A surface that mixes small hydrophobic patches with acids and amides poses an awkward problem for a binder. Covering the nonpolar side chains can pay well, but each polar group buried beside them gives up its water and needs a new partner. The DUF4476 domain-containing protein from Rotaria offers such a surface, largely helical, and the binder here is a nanobody of 122 residues.

Target sequence: MNSMAFDSLVDSVNETGFSNDRVDIIKTTISAAGIVSPSQVAQLLDLIQFSDGKLEVAKWAFDYIHYYDRALYPSVVGKALPFSDAKAELNEHIRRY

Starting nanobody: QVQLVESGGGLVQPGGSLRLSCAASGFINDIPFMGWYRQAPGKQRELVARFTSSGVTYYADSVKGRFTISGDNAKNTVYLQMNSLKPEDTAVYYCNALEKPDDIDGPFTKYWGQGTQVTVSS

Predicted structure:
Amino acid sequence: MNSMAFDSLVDSVNETGFSNDRVDIIKTTISAAGIVSPSQVAQLLDLIQFSDGKLEVAKWAFDYIHYYDRALYPSVVGKALPFSDAKAELNEHIRRY
Amino acid sequence: QVQLVESGGGLVQPGGSLRLSCAASGFINDIPFMGWYRQAPGKQRELVARFTSSGVTYYADSVKGRFTISGDNAKNTVYLQMNSLKPEDTAVYYCNALEKPDDIDGPFTKYWGQGTQVTVSS
Repeated sequence: MNSMAFDSLVDSVNETGFSNDRVDIIKTTISAAGIVSPSQVAQLLDLIQFSDGKLEVAKWAFDYIHYYDRALYPSVVGKALPFSDAKAELNEHIRRY
Repeated sequence: QVQLVESGGGLVQPGGSLRLSCAASGFINDIPFMGWYRQAPGKQRELVARFTSSGVTYYADSVKGRFTISGDNAKNTVYLQMNSLKPEDTAVYYCNALEKPDDIDGPFTKYWGQGTQVTVSS
């Protein structure tokens, strides 16, 4: 996602109070942009209040990662997942691709 | 209460270097984002670099390869190493931080420093 669009998304997410609404805004904006980077996903996870919302976005956003960046996804995005079982679930999700 | 204390700005020749520091204090809750914005006269404030509590870094395209953000999450401090400075980098540089709310579902609070002038001229 280009840096100007990403900055606008971060501002929108920060102004939203509820975790589910943050997840919805993130998904809607990434879908409209059509592409996102692993570093951008990791930053957005730090703006989500609950670990289940973090994991939901992490799994879902993988479809929007450029093919050449996908190898970096577990290590980069995994930093923003605090629990080992969440990291493991992300890795299992990625394996089906 | 909440304070962001910036240091390291100044006048430098093109090709020179500066190191900015921002120390945060008075926060009660976690700080997921700290970073640097800049604003040149007549321009909009723009993100320069960000450092997250997870250790993730992000850079604006205009500074990639020249600027390096680093930090110590335990000390709530962030640094911006600016190398190969250009006249186009002349701006007021603002430290920024986000603090999580007391309520788990509240909006995050943005805090800004006073700004430090960086001037790049021959």

All structures and outcomes here are computed, not measured, with each effect judged by comparing predicted interfaces. Residues are numbered sequentially along each chain, without an antibody numbering scheme.

At the outset, the nanobody's CDR1 and CDR2 meet the target helix carrying A42, Q43, D46 and L47. CDR3 reaches from the target's D11 and N14 to the loops around F18 and Q49. Each variant is compared with the parent, the best design up to that point, and every replacement is in the nanobody.

The first variant is I104->T in CDR3. The isoleucine rests against the target's Q49 and F50, and its backbone hydrogen bonds to Q49. Predicted affinity is higher. Threonine keeps the backbone bond and gives up the packing, while neighboring D105 gains a hydrogen bond to target S19 and contact with F50. A smaller, more polar side chain may let the loop settle differently. This variant becomes the parent.

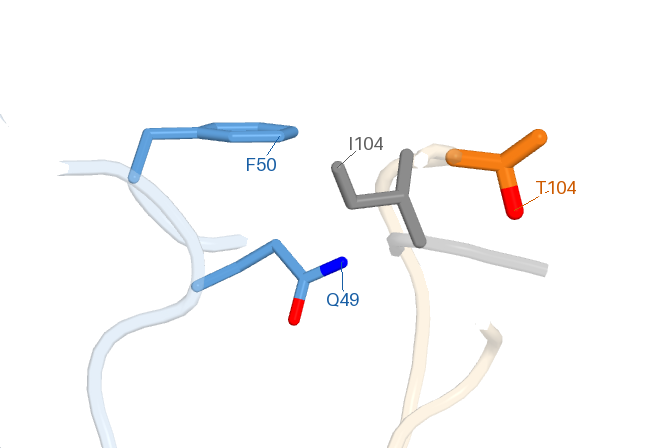
I104->T beside target Q49 and F50, with the old side chain in gray, the new one in orange and target residues in blue. In every panel, a dashed line is a polar contact in that particular model; the discussion ignores those that don't recur across predictions.

Next come P32->I and F33->W in CDR1, with T52->L in CDR2. P32 only grazes the target's D46, F33 lies against Q43, D46 and L47, and T52 hydrogen bonds to D46. The modelled interface improves greatly. I32 now contacts D46, and W33 extends to V10 while hydrogen bonding to D46. L52 covers A42 and Q43, and the nanobody's V56 shifts toward target V76 and K79. Tryptophan plausibly suits this mixed patch because it offers both a broad face and an NH donor, although the credit cannot be divided. All three replacements are carried forward.

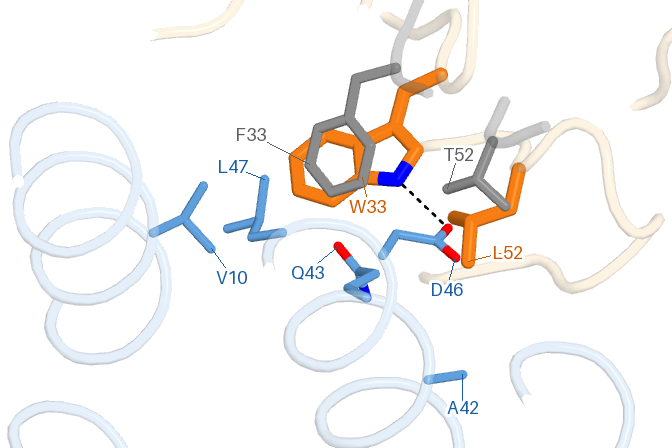
F33->W and T52->L with target V10, A42, Q43, D46 and L47.

L98->W enlarges a CDR3 residue that makes only slight contact with the target's N14 and L47. The calculation strongly disfavors it. The ring lies against target D11, N14 and E15, while W33 loses its packing with D46 and L52 loses A42. In this pose, a large hydrophobic group seems to cover polar residues at the expense of the central contacts.

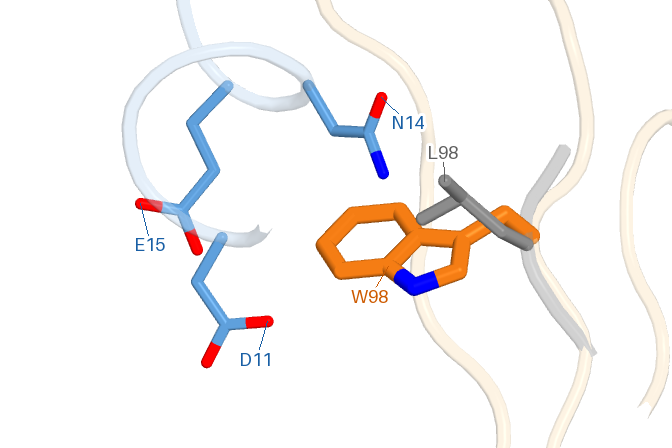
L98->W near target D11, N14 and E15, with the old binder laid onto the new pose.

Another variant pairs L98->W, at that same lightly engaged position, with S53->G in CDR2, where the serine has no consistent target contact. By the model, it is far less likely to bind. No reliable pose emerges, so there are no new contacts to read. Glycine may loosen CDR2, but the tryptophan is already costly in this parent.

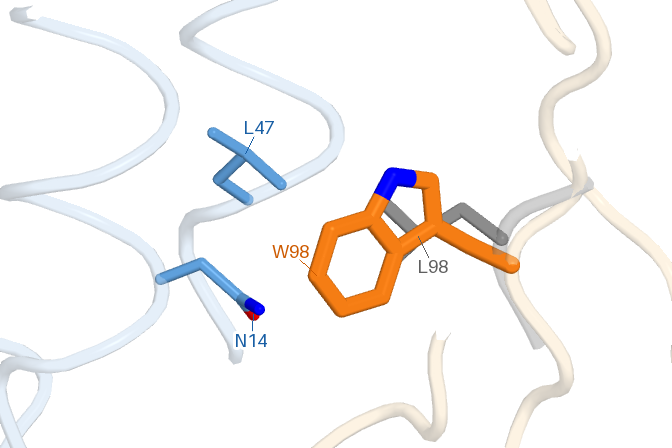
L98->W near target N14 and L47, with the variant laid onto the earlier design's pose.

L52->F, T57->I and G106->L add bulk in CDR2 and CDR3. L52 covers the target's A42 and Q43, T57 brushes S39, and the backbone of G106 hydrogen bonds to R22. Predicted affinity is much lower, and the model cannot place the nanobody with confidence. Crowding at 52 or the loss of glycine's backbone freedom could each be responsible.

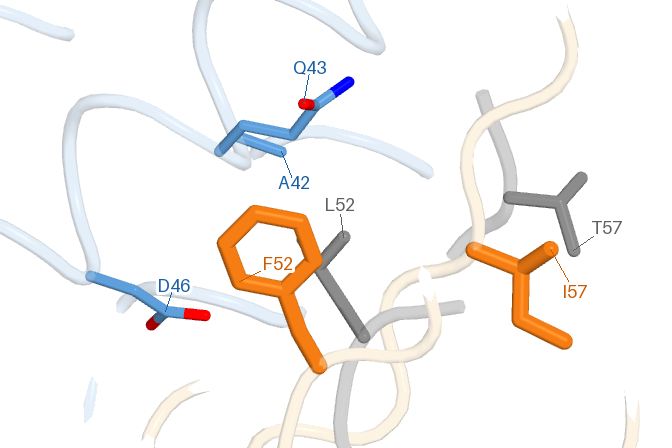
L52->F and T57->I with target A42, Q43 and D46.

The next combination is W33->F, Y58->N and T104->I. W33 spans the target from V10 to L47 and bonds to D46. Y58, in CDR2, covers F6, S39, Q40 and Q43 and hydrogen bonds to Q40, while T104 holds Q49 through its backbone. The modelled interface deteriorates sharply, leaving no dependable pose. Shrinking two aromatic residues together probably removes too much contact surface.

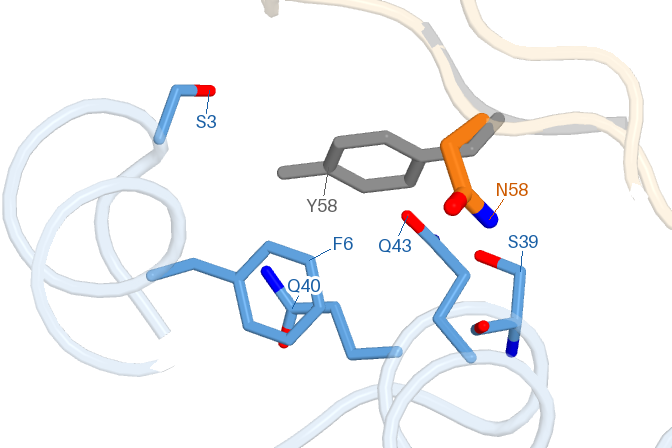
Y58->N near target S3, F6, S39, Q40 and Q43, with the variant laid onto the earlier design's pose.

W33->H is tried with D105->N and P107->N. Beside the extensive contacts of W33, the two CDR3 residues contribute little: D105 skims the target's G17 and Q49, and P107 skims N14 and R22. The set is expected to hurt badly, and its placement is uncertain. Histidine can donate a hydrogen bond but covers less than tryptophan, and losing proline may also relax the loop.

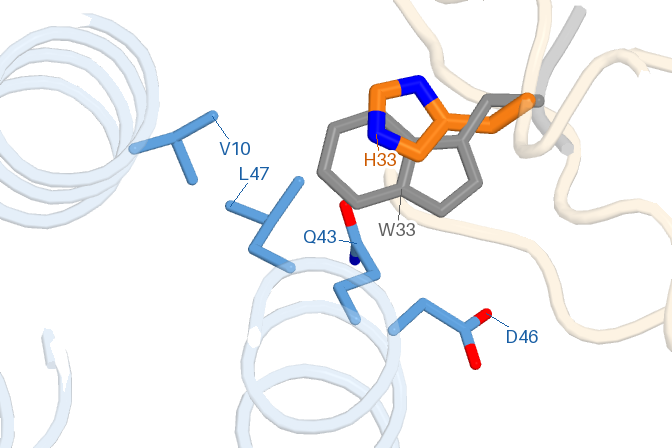
W33->H with target V10, Q43, D46 and L47.

W33->F, L52->T and Y58->N together alter the three residues surrounding the target's Q43, which between them also reach V10, Q40, A42 and D46. This variant is disfavored by the calculation. F33 retains only Q43 and L47, T52 hardly engages the helix, and N58 keeps just Q43. The nanobody's S54 picks up a hydrogen bond to D46, but that apparently cannot repay the lost coverage.

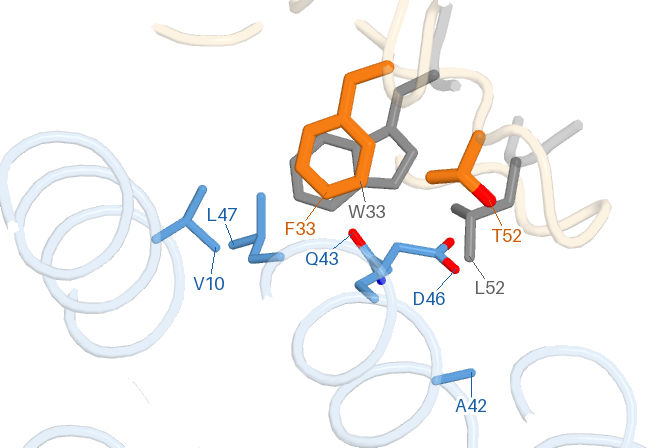
W33->F and L52->T with target V10, A42, Q43, D46 and L47.

The following variant carries L52->I, Y59->M and F108->W. L52 sits on the target's A42 and Q43, and Y59 has no lasting contact. F108, in CDR3, touches L47 and bonds to N14 through its backbone. Predicted affinity falls a long way. I52 preserves leucine's contacts and adds D46, while W108 spreads over R22, D46, L47 and Q49 but loses the N14 bond. Y58 also loses its bond to target Q40. The larger ring may displace CDR3, though it is not tested alone.

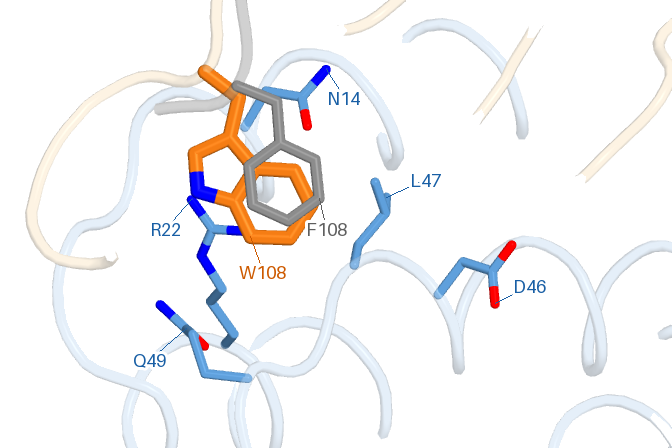
F108->W with target N14, R22, D46, L47 and Q49.

V56->L, T104->I and P107->I each introduce a larger aliphatic side chain. V56 nestles among the target's S39, V76 and K79, T104 bonds to Q49, and P107 lightly meets N14 and R22. The model rates binding as much less likely. I104 regains packing with Q49 and F50, and I107 reaches E15. However, L56 loses S39, L52 loses A42 and S54 loses K79, suggesting that CDR2 sits less snugly.

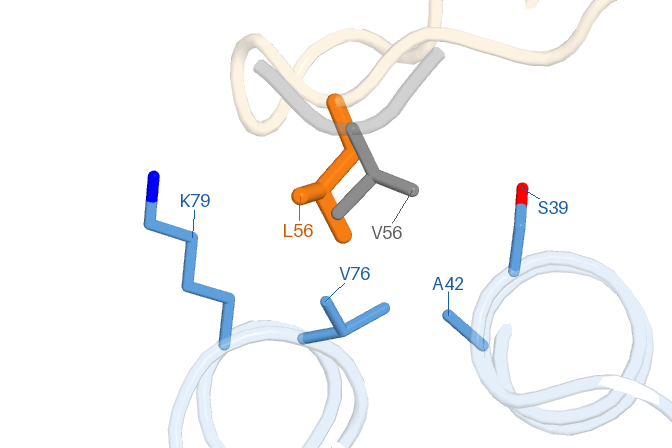
V56->L with target S39, A42, V76 and K79.

In another variant, V56->W accompanies Y59->T and P107->Q. Of the old residues, only V56 is well engaged, against the target's S39, V76 and K79. The calculation is heavily against this combination and yields no trustworthy pose. Tryptophan may be too large for the space valine occupies, although the other replacements could contribute.

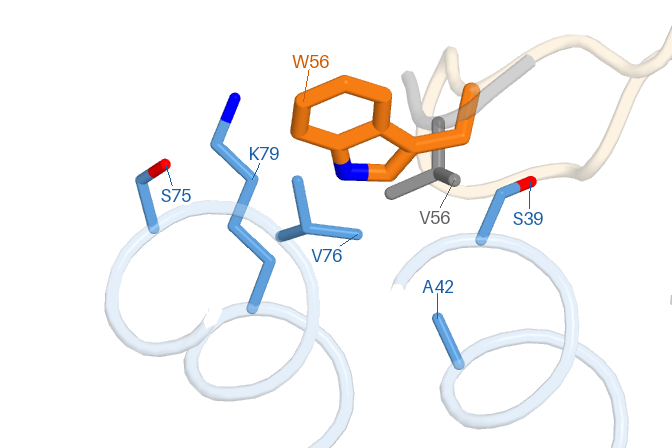
V56->W with target S39, A42, S75, V76 and K79.

L52->Y and F108->L exchange an aliphatic residue for an aromatic one and the reverse. L52 contacts the target's A42 and Q43, while F108 contacts L47 and bonds to N14. Predicted affinity drops steeply, and the model settles on no clear arrangement. Tyrosine could crowd the helix, while leucine could leave L47 less well covered.

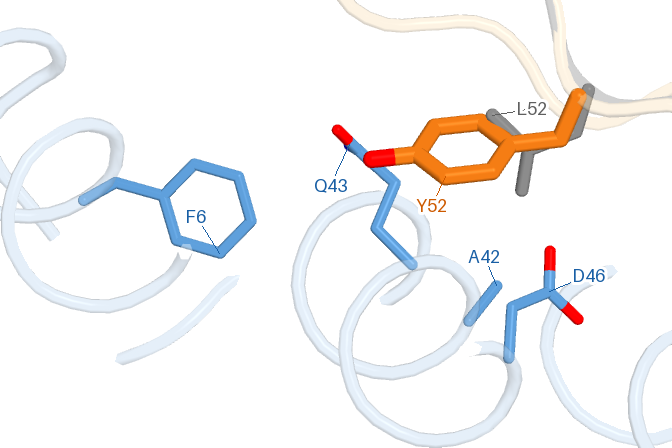
L52->Y near target F6, A42, Q43 and D46, with the variant laid onto the earlier design's pose.

V56->L returns, now with K100->R in CDR3. The valine touches the target's S39, V76 and K79, and the lysine just reaches Q49. The pair is expected to hurt. R100 brings its positive charge close to the target's K54, a likely source of repulsion. L56 again loses S39, and the same neighboring contacts with A42 and K79 disappear, which hints that leucine disturbs the fit of CDR2.

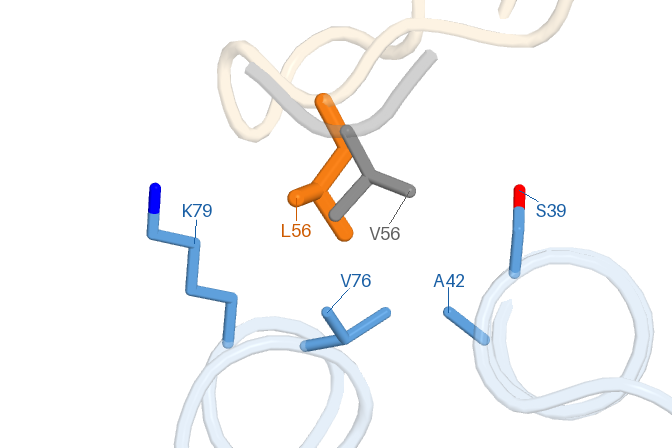
V56->L with target S39, A42, V76 and K79.

L98->W is then combined with T104->P. L98 lies at the fringe of the target's N14 and L47, and T104 makes its backbone bond to Q49. The modelled interface improves. P104 preserves that bond, and W98 now meets V10 and N14, where on its own it met D11, N14 and E15. Proline is the only difference from that single replacement, so it may shape CDR3 in a way that gives the ring a more hydrophobic resting place. Both replacements enter the parent.

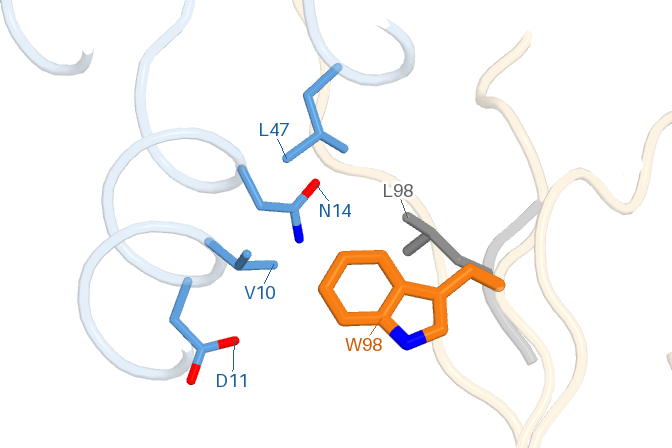
L98->W with target V10, D11, N14 and L47.

From this parent come L52->G, Y58->F and F108->K. L52 covers the target's A42 and Q43, Y58 lies along S39, Q40 and Q43, and F108 engages N14 and L47. Binding is far less likely by the model, which finds no convincing pose. Glycine removes a packing side chain and lysine puts a charge where a ring met L47, so little can be learned about the tyrosine's hydroxyl.

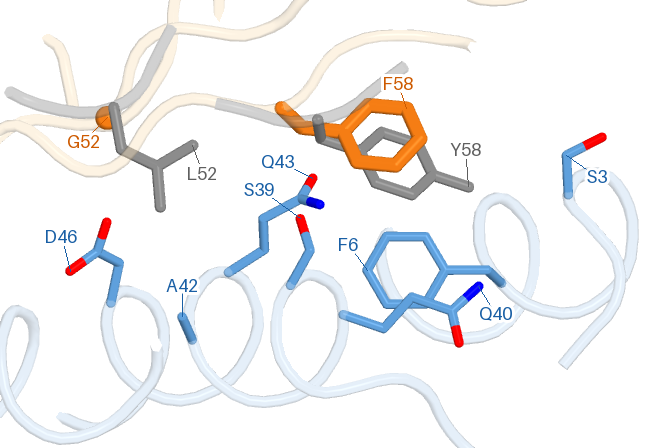
Y58->F and L52->G with target S3, F6, S39, Q40, A42, Q43 and D46.

V56->K and W98->Y change two separate patches. V56 now touches the target's S39, A42, V76 and K79, and W98 rests on V10 and N14. Predicted affinity is far lower, with the pose unresolved. A lysine near target K79 could be repelled, and tyrosine may cover V10 less fully.

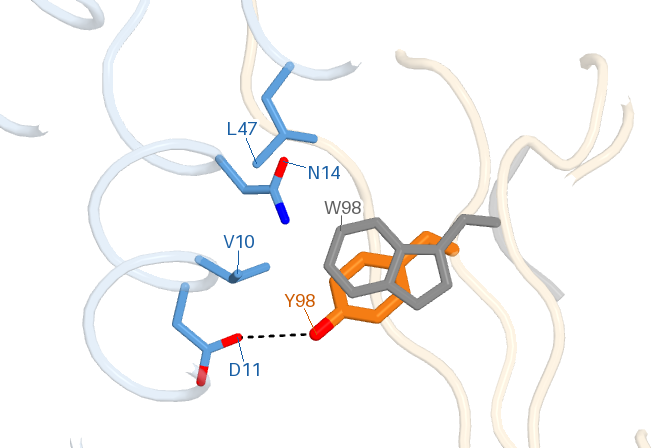
W98->Y with target V10, D11, N14 and L47.

S54->A removes a single hydroxyl from a CDR2 residue that leans on the target's K79. The modelled interface deteriorates markedly. A54 makes no persistent contact, V56 loses target V76, and the distant backbone bonds from P104 to Q49 and G106 to R22 vanish. The hydroxyl may help organize CDR2, but the local contacts do not explain so large an effect.

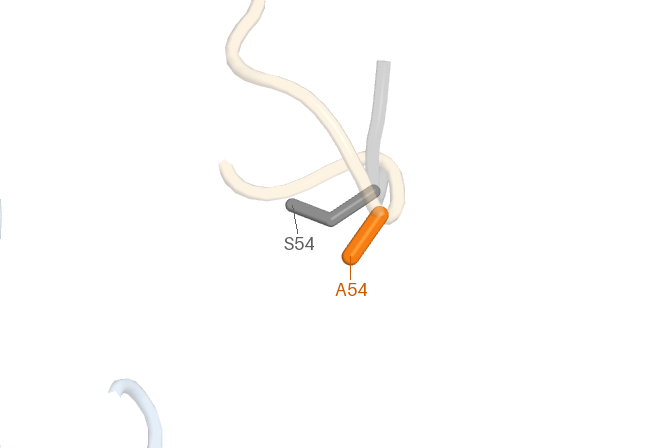
S54->A, with the old binder laid onto the new pose and no target residue close enough to be drawn.

L52->F is also made alone, replacing the leucine that lies over the target's A42 and Q43. It is strongly disfavored by the calculation, and no credible pose remains. With nothing else changed, the loss belongs to phenylalanine, whose rigid ring probably cannot fit so close to the helix.

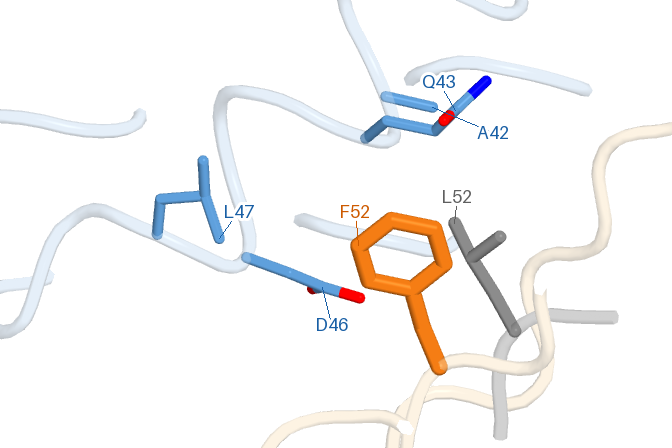
L52->F with target A42, Q43, D46 and L47.

The best design overall carries P32->I, F33->W, T52->L, L98->W and I104->P. Its interface is confidently modelled, and its predicted affinity is far higher than that of the starting nanobody.

Final nanobody: QVQLVESGGGLVQPGGSLRLSCAASGFINDIIWMGWYRQAPGKQRELVARFLSSGVTYYADSVKGRFTISGDNAKNTVYLQMNSLKPEDTAVYYCNAWEKPDDPDGPFTKYWGQGTQVTVSS

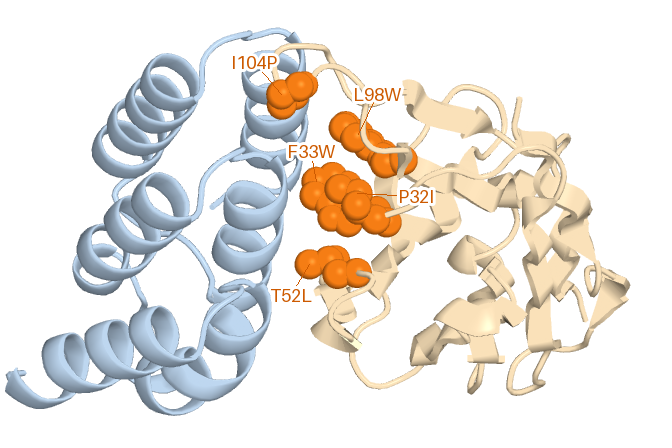
The final complex, with the target in pale blue, the nanobody in pale orange and side chains that differ from the start as orange spheres.

The predictions favor close coverage of the target helix from S39 to L47, with partners for its polar groups. On the nanobody, that means tryptophan at 33 to span target V10 and L47 and bond to D46, with I32 alongside. It also means leucine at 52 over A42, tyrosine at 58 along Q40 and Q43, and R50 bonding to Q43, though R50 is never varied. Near target V76 and K79, the model prefers compact residues, serine at 54 and valine at 56.

In CDR3, the favored design keeps backbone bonds from 104, 106 and 108 to target Q49, R22 and N14, along with F108 against L47 and the salt bridge from K110 to D11. Tryptophan at 98 is favored with proline at 104 and disfavored with threonine there. The calculations argue most directly against phenylalanine at 52 and alanine at 54. Evidence from combined replacements also cautions against smaller rings at 33, more bulk at 56, replacing F108, and positive charge close to the target's K54 or K79.